# Side-chain swaps in an antibody Fv against a bacterial cytosolic protein

The target, a bacterial cytosolic protein or one domain of it: MMSGTHKHRKNIVNRLARIEGHVRAVKQMAQEDRDCGDLLIQLAAIRSALDNCGKLILKDHLEGCVMEAVRNSDEAVVVKLNEAIDKYIK

The starting Fv: VH: QITLKESGPTLVKPTQTLTLTCTFSGFSLSDLGVILSWIRQPPGKALEWLASINFVDQTYNNPSLKSRLTVTKDTSKNQVVLTMTNMDPVDTATYYCARGYEKGDDFQGFDIWGQGTLVTVSS VL: DIQMTQSPSSLSTSVGDRVTITCRASQDIDNQLAWYQQKPGKAPKLLIYAASTLQSGVASRFSGSGSGTDFTFTISSLQPEDVATYFCQQGFDEPLTFGQGTKLEIK

Predicted structure:
């Protein structure tokens, strides 16, 4: 996976750290034999956080790589791609 | 009923260390998504975020204050403690503790605030 | 650090008027913006989060809109109890940062 250096690198790391801690907390809940409904709610929240983090990474990647290509002439394509990705990754 | 209350000294001399305690009730710092933060407001100026501790004990400090800040918790007493070293008159402000909440990694603002405590730093 | 710039810095208007306050982020913060009301001697009160979601218990005359870098806070019909200073705050990246505030008064 290619990734460039972005001003969002700290944000992505912090988001991943929160997800890691959240998973650890849910593991402890399962070890304590907590209600299955509560576990599933928390797993859904973790899944949502992962999706959001992935969306941010993908947006940063596309903007970094495609901005290099846009210098060559086709800015409108970048706008359309970003719109499609936002709709698709929901 | 959710409450937060700041306590600690109201007058501190330059170079001294400030220790403030946030005592809370009605929720647990281990509640999923909960984040407790220290925020200050110099008289007549904008709010400034200082530090946070989240539900899995990760801490985040404002880099502009570097290693001056330490946030710890005492779960048995429902307390979070801010320690701020090398106080200076420019640190004179009202200090708040505030509860935030994250849903699916989105920050949902600080929904509960303490009343604040004014800390004056002067000779 | 993400700088939050509010406009105007102060505003004086009449009861019943529509009030609009803007907030601009120095970089894209998606929808990670909150609006607070602060009355003198009191702590801030959360009104809106995620740019447009009204906090529970907050009057429906308050609303927010925007995403990316440009955000708007609106009071549809100003009430006497709305005299306060209003702040935006980004929650996208640390350090969390606040706007300088807009002082709202009734003439």
């Amino acid at each position: 996976m290619m990734s460039g250096t972005h001003k969002h690198r700290k944000n992505i790391v912090n988001r991943l750290a929160r997800i890691e801690g959240h998973v650890r907390a849910v593991k402890q809940m399962a070890q304590e034999d907590r209600d299955c409904g509560d576990l599933l709610i928390q797993l859904a929240a973790i899944r949502s956080a992962l999706d959001n983090c992935g969306k941010l990474i993908l947006k940063d990647h596309l903007e970094g790589c495609v901005m290099e290509a846009v210098r060559n002439s086709d800015e409108a394509v970048v706008v359309k791609l970003n719109e499609a990705i936002d709709k698709y990754i929901k | 009923q959710i409450t937060l209350k700041e306590s600690g000294p109201t007058l501190v001399k330059p170079t001294q260390t400030l220790t403030l305690t946030c005592t809370f009730s009605g929720f647990s710092l281990s509640d999923l998504g909960v984040i407790l933060s220290w925020i200050r407001q110099p008289p007549g100026k904008a709010l400034e975020w200082l530090a946070s501790i989240n539900f899995v004990d990760q801490t985040y400090n404002n880099p502009s204050l570097k290693s001056r800040l330490t946030v710890t918790k005492d779960t048995s007493k429902n307390q979070v403690v801010l320690t701020m070293t090398n106080m200076d008159p420019v640190d004179t402000a009202t200090y708040y503790c505030a509860r935030g909440y994250e849903k699916g990694d989105d920050f949902q603002g600080f929904d509960i605030w303490g009343q604040g405590t004014l800390v004056t730093v002067s000779s | 650090d993400i700088q939050m710039t509010q406009s105007p810095s102060s505003l004086s208007t009449s009861v019943g008027d529509r009030v609009t306050i803007t907030c601009r982020a120095s970089q894209d913060i998606d929808n990670q913006l909150a609006w607070y009301q602060q009355k003198p001697g009191k702590a801030p009160k959360l009104l809106i989060y995620a740019a447009s979601t009204l906090q529970s218990g907050v009057a429906s005359r308050f609303s927010g809109s925007g995403s990316g870098t440009d955000f708007t806070f609106t009071i549809s019909s100003l009430q006497p109890e709305d005299v306060a200073t209003y702040f935006c705050q980004q929650g996208f990246d640390e350090p969390l940062t606040f706007g300088q505030g807009t002082k709202l008064e009734i003439k």

Numbering is sequential along each chain. Binder residues are marked heavy or light, and residues without a chain label belong to the target. All structures and effects on binding come from computational prediction, with no laboratory measurement.

The site is largely helical. At the start, heavy E102 and light E94 form salt bridges with R18, and heavy D105 pairs with R15. Heavy F55, V56, Q58 and Y60 lie along the target from N14 to H22, while heavy L32 rests on M29 and Q42.

## Light P95L

With light P95L, predicted binding holds about steady. The proline in CDR-L3 only grazes K10, which suggests it has little contact to lose. The leucine cannot be placed reliably, and the starting design stays.

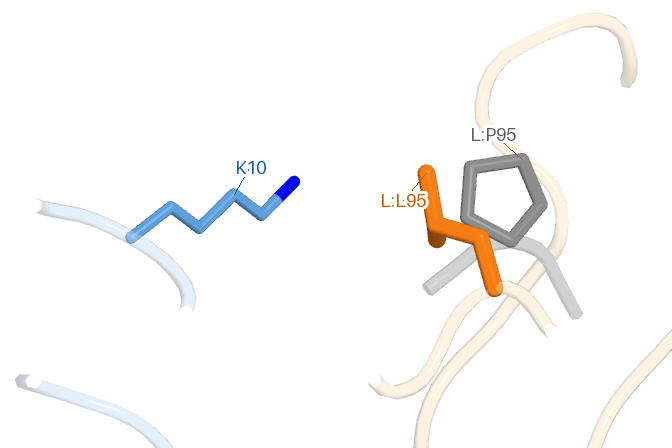
Light P95L near K10, with the old side chain gray, the new one orange and target residues blue. Each close-up shows one of several predicted models, with close polar atoms joined by dashes; some don't hold up in repeat predictions, and the text doesn't count them.

## Heavy Q58D

Bearing heavy Q58D, the binder is predicted to bind with roughly unchanged strength. The glutamine in CDR-H2 lies against A17 and hydrogen-bonds to its backbone. The variant's pose is uncertain, so contacts do not explain why a shorter, acidic side chain is tolerated. Glutamine stays.

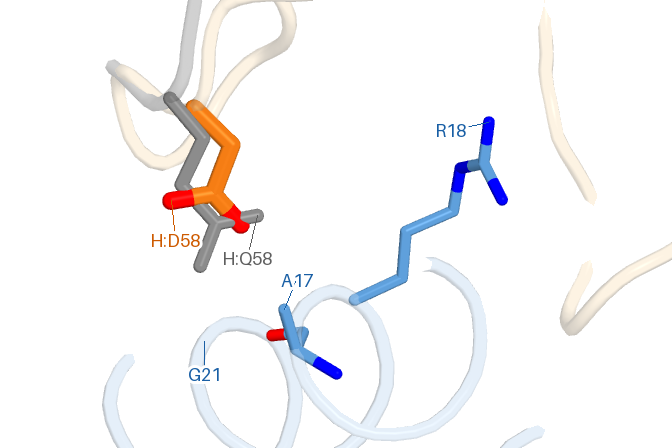
Heavy Q58D with A17, R18 and G21.

## Light F92H and light D93K

The variant with light F92H and D93K is a weaker predicted binder than the best design so far. Beforehand, the phenylalanine skims N11 and R15, and the aspartate rests on N11. Neither replacement has a dependable position. Lysine may be repelled by this basic stretch of the target, but the two effects cannot be separated. Both swaps are dropped.

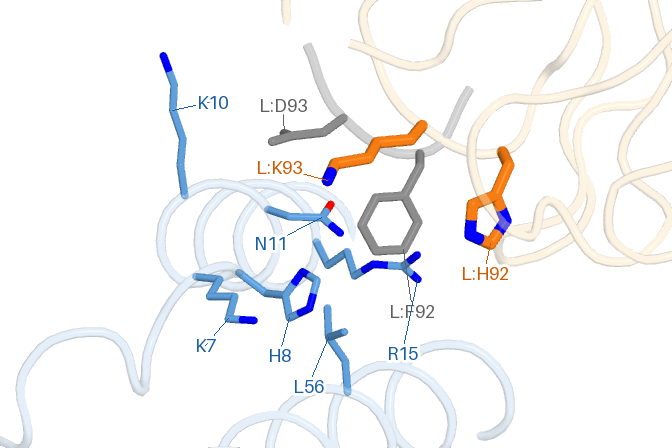
Light F92H and D93K with K7, H8, K10, N11, R15 and L56.

## Heavy E102K and light F92P

With heavy E102K and light F92P, predicted binding weakens. The first swap puts a positive charge where CDR-H3 had a salt bridge to R18. The second removes a ring near N11 and R15 and restricts the CDR-L3 backbone. Either could be responsible, and the new contacts are unresolved. Neither is kept.

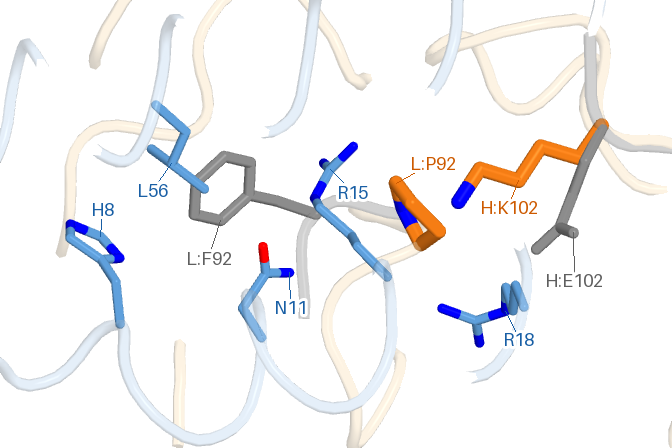
Heavy E102K and light F92P laid onto the earlier design's pose, with H8, N11, R15, R18 and L56.

## Light D93E

Bearing light D93E, the binder is predicted to bind more strongly. The side chain keeps its charge, grows by one methylene and shifts its contact from N11 to K10, a lysine that the longer acid plausibly reaches more easily.

Elsewhere, heavy D106 takes over the R15 salt bridge from heavy D105, which now lies against R18, and heavy L32 meets A45. Heavy Y60 loses its packing against N14, and light E94 its hydrogen bond to that residue. The gain may therefore reflect a wider resettling of the interface. This variant becomes the best design so far.

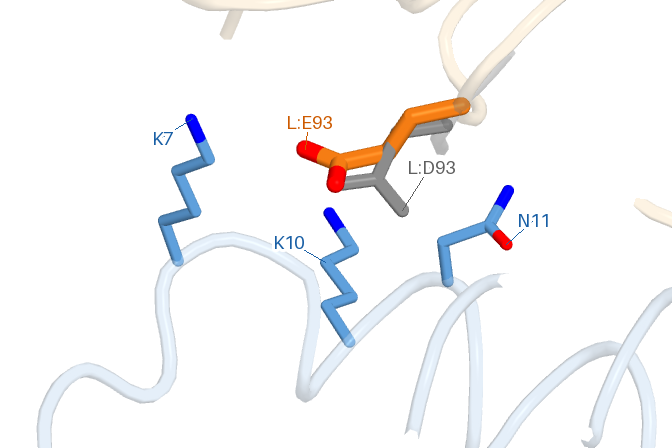
Light D93E with K7, K10 and N11.

## Light D30L and light F92Y

The variant adding light D30L and F92Y is a stronger predicted binder than the best design so far. In CDR-L1, the aspartate's salt bridge to K59 gives way to leucine packing against H8 and L56. Light F92, by now against H8, N11 and L56, becomes a tyrosine that leaves L56 but adds a hydrogen bond to H8. Its other packing and its backbone hydrogen bond to N11 persist.

Light D28 also escapes a close approach to the like-charged E63, while light E94 loses a backbone hydrogen bond to K10. Nonpolar cover for L56 and polar bonding to H8 may both help, though neither swap is tested alone. Both are carried forward.

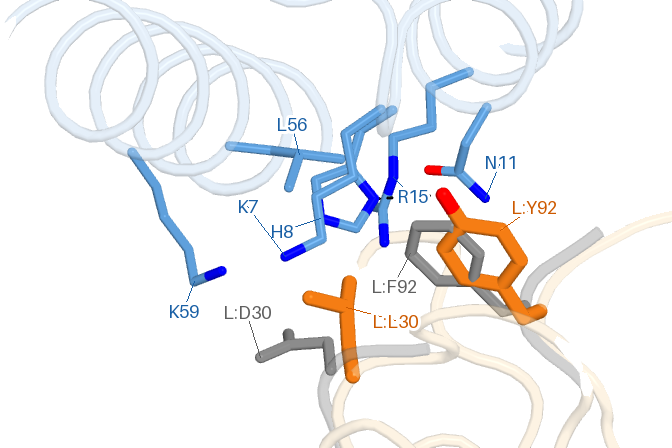
Light D30L and F92Y with K7, H8, N11, R15, L56 and K59.

## Heavy D105I and light Y92N

With heavy D105I and light Y92N, predicted binding weakens sharply. A branched hydrophobe replaces the aspartate beside A49, and a small amide replaces the tyrosine that packs and hydrogen-bonds with H8 and N11. Crowding at the first site or lost packing at the second could contribute, but no reliable pose distinguishes them. Both swaps are discarded.

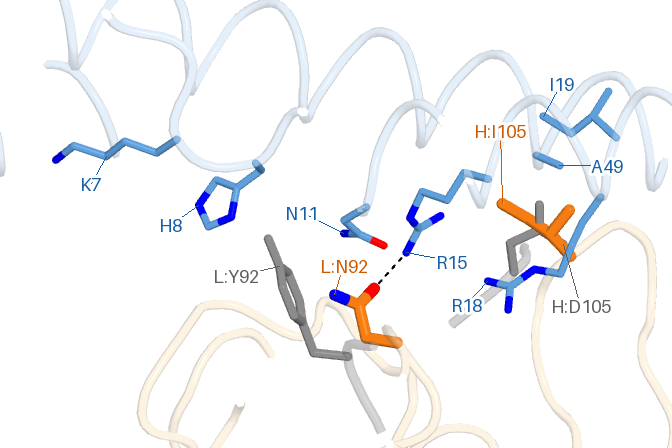
Heavy D105I and light Y92N with K7, H8, N11, R15, R18, I19 and A49.

## Heavy D105G

Bearing heavy D105G, the binder is predicted to bind more strongly. The aspartate's contact with A49 disappears, and the glycine backbone hydrogen-bonds to R18. Since heavy D106 already pairs with R15, the acid may be dispensable, and glycine's small size and flexibility probably let CDR-H3 settle against the helix. The swap joins the best design so far.

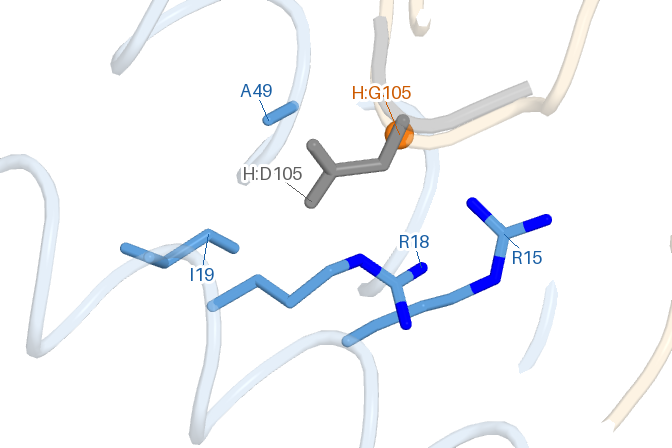
Heavy D105G with R15, R18, I19 and A49.

## Heavy V56H and light D28Y

The variant with heavy V56H and light D28Y is a weaker predicted binder than the best design so far. Valine covers G21, H22 and A25, whereas histidine leaves A25 to contact R18 and hydrogen-bond to its backbone. The tyrosine retains packing against K7 and H8 but trades the aspartate's K7 salt bridge for a hydrogen bond to K59. Either loss might outweigh the new bonds, and neither swap is kept.

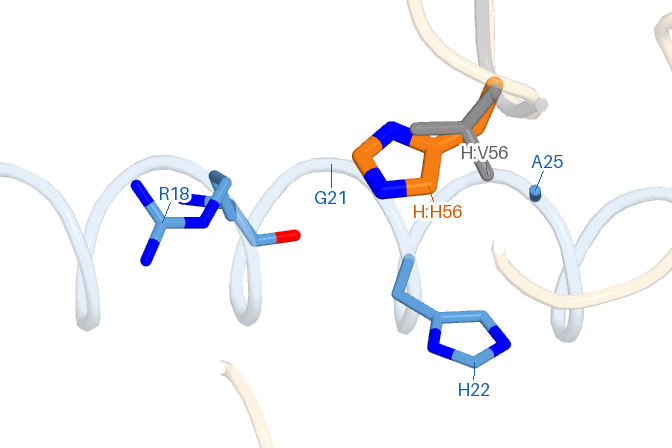
Heavy V56H with R18, G21, H22 and A25.

## Heavy G105Q

With heavy G105Q, predicted binding weakens. Glutamine lies against R18 and A49 but lacks glycine's backbone hydrogen bond. Heavy E102 loses its R18 salt bridge, heavy Q58 its bond to A17 and heavy V56 its contact with G21, while light D28 nears E63 again. Heavy Y60 gains packing with R18, and light L30 with K59, apparently too little to compensate. Glycine stays.

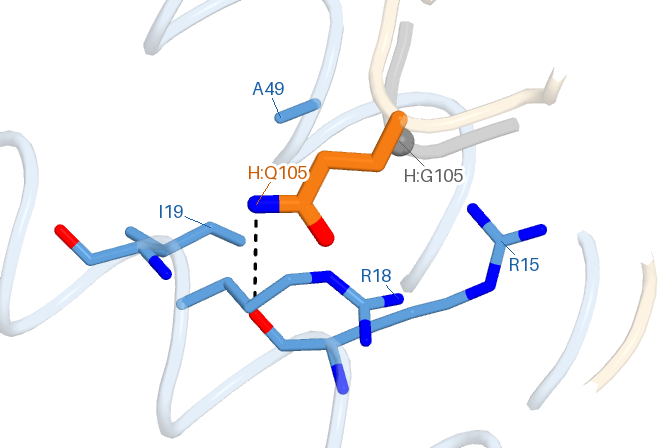
Heavy G105Q with R15, R18, I19 and A49.

## Heavy G105L

Bearing heavy G105L, the binder is predicted to bind less strongly. Leucine exchanges the backbone hydrogen bond for packing against R15, R18, I19 and A49. Heavy L32 reaches I41, and heavy Y60 packs and hydrogen-bonds with R18. However, heavy V56 again leaves G21 and heavy Q58 loses its A17 bond, suggesting that bulk here, polar or not, displaces CDR-H2. The swap is dropped.

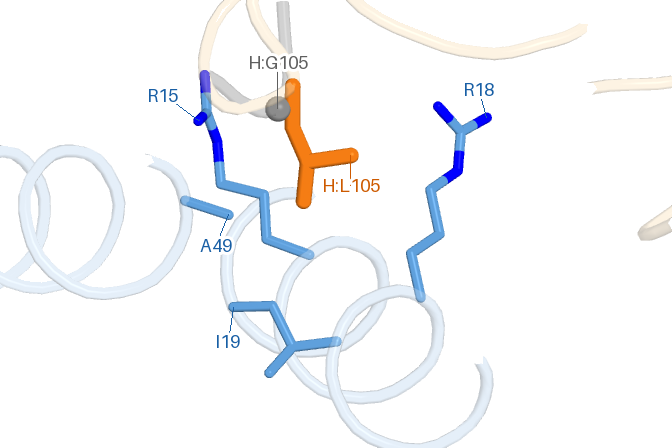
Heavy G105L with R15, R18, I19 and A49.

## Light E94D

The variant with light E94D is comparable in predicted binding to the best design so far. By this stage the glutamate only brushes K10 and N14, and aspartate merely skims K10. Shortening so peripheral an acid probably changes little. Glutamate is retained.

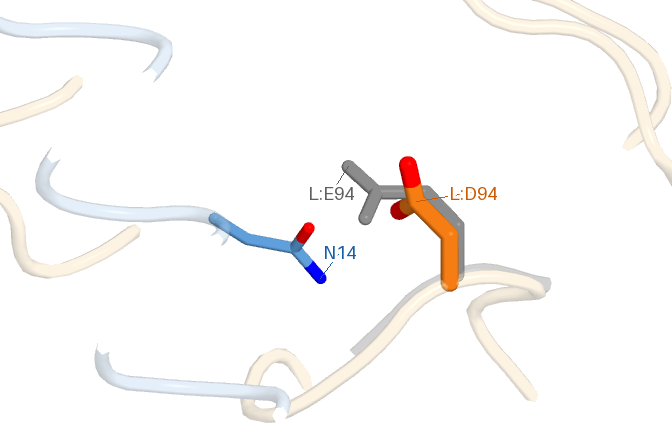
Light E94D with N14.

## Heavy F55L

With heavy F55L, predicted binding weakens. Phenylalanine sits against H22, whereas leucine makes only marginal contact with H22 and Q42, and neighbouring heavy V56 loses G21. A flat aromatic ring seems to fit the histidine better than a branched chain does. Phenylalanine stays.

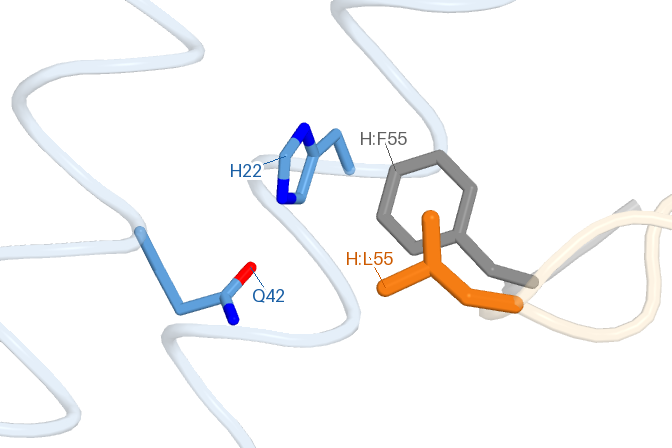
Heavy F55L with H22 and Q42.

## Heavy L32F

Bearing heavy L32F, the binder is predicted to bind less strongly. The larger CDR-H1 side chain keeps the A45 contact and adds H22, but heavy V56 comes away from A25. The ring may intrude where CDR-H2 already fits, and leucine is retained.

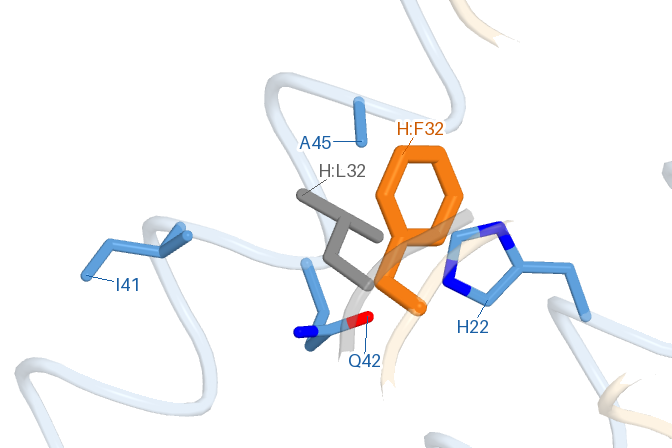
Heavy L32F with H22, I41, Q42 and A45.

## Heavy G105Y

The variant with heavy G105Y is a far weaker predicted binder than the best design so far. Tyrosine contacts R18, I19 and A49 and hydrogen-bonds to H22. Heavy L32 gains I41, heavy F55 gains A45, and heavy Y60 bonds to R18. Yet glycine's backbone bond is gone, heavy Q58 loses its A17 bond, and heavy V56 leaves both G21 and A25. The largest side chain tried here appears to push CDR-H2 off its site, and it is not kept.

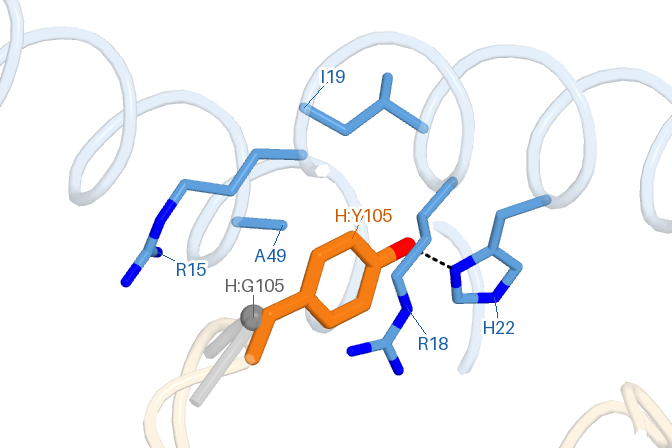
Heavy G105Y with R15, R18, I19, H22 and A49.

## The final design

The overall best design: VH: QITLKESGPTLVKPTQTLTLTCTFSGFSLSDLGVILSWIRQPPGKALEWLASINFVDQTYNNPSLKSRLTVTKDTSKNQVVLTMTNMDPVDTATYYCARGYEKGGDFQGFDIWGQGTLVTVSS VL: DIQMTQSPSSLSTSVGDRVTITCRASQDILNQLAWYQQKPGKAPKLLIYAASTLQSGVASRFSGSGSGTDFTFTISSLQPEDVATYFCQQGYEEPLTFGQGTKLEIK

It carries heavy D105G and light D30L, F92Y and D93E. Its predicted binding is far better than that of the start, with moderate confidence in the modelled interface.

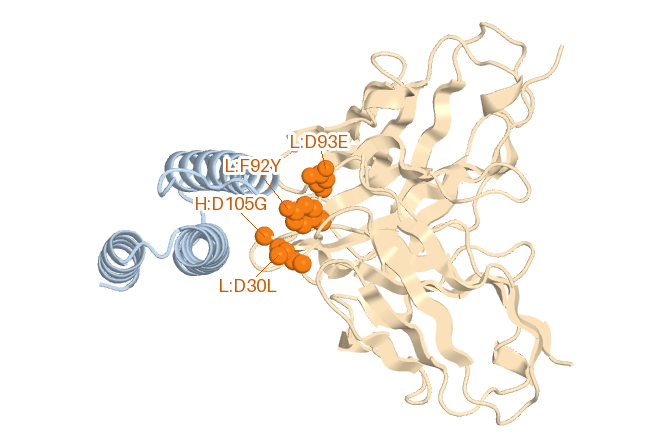
The final complex, with the target pale blue, the binder pale orange and side chains that differ from the start as orange spheres.

## What this target wants from a binder

The predictions favor acids that reach the target's basic residues: heavy E102 at R18, heavy D106 at R15, light D28 at K7 and light E93 at K10, where glutamate outperforms aspartate. At heavy 105 they favor glycine, whose backbone bonds to R18.

They also favor aromatic heavy F55 against H22, aliphatic heavy L32 against A45, and the combination of nonpolar light L30 and aromatic, hydrogen-bonding light Y92 around H8, N11 and L56. Compact heavy V56 appears to suit G21 and A25, although it is varied only alongside another swap. Heavy 58 and light 94 and 95 tolerate the swaps tried.

The predictions disfavor bulk at heavy 105, phenylalanine at heavy 32 and leucine at heavy 55. Paired swaps also caution against lysine at heavy 102 or light 93, and against losing the large ring at light 92. Added contacts are not expected to help when they pull CDR-H2 away from the helix running from A17 to A25.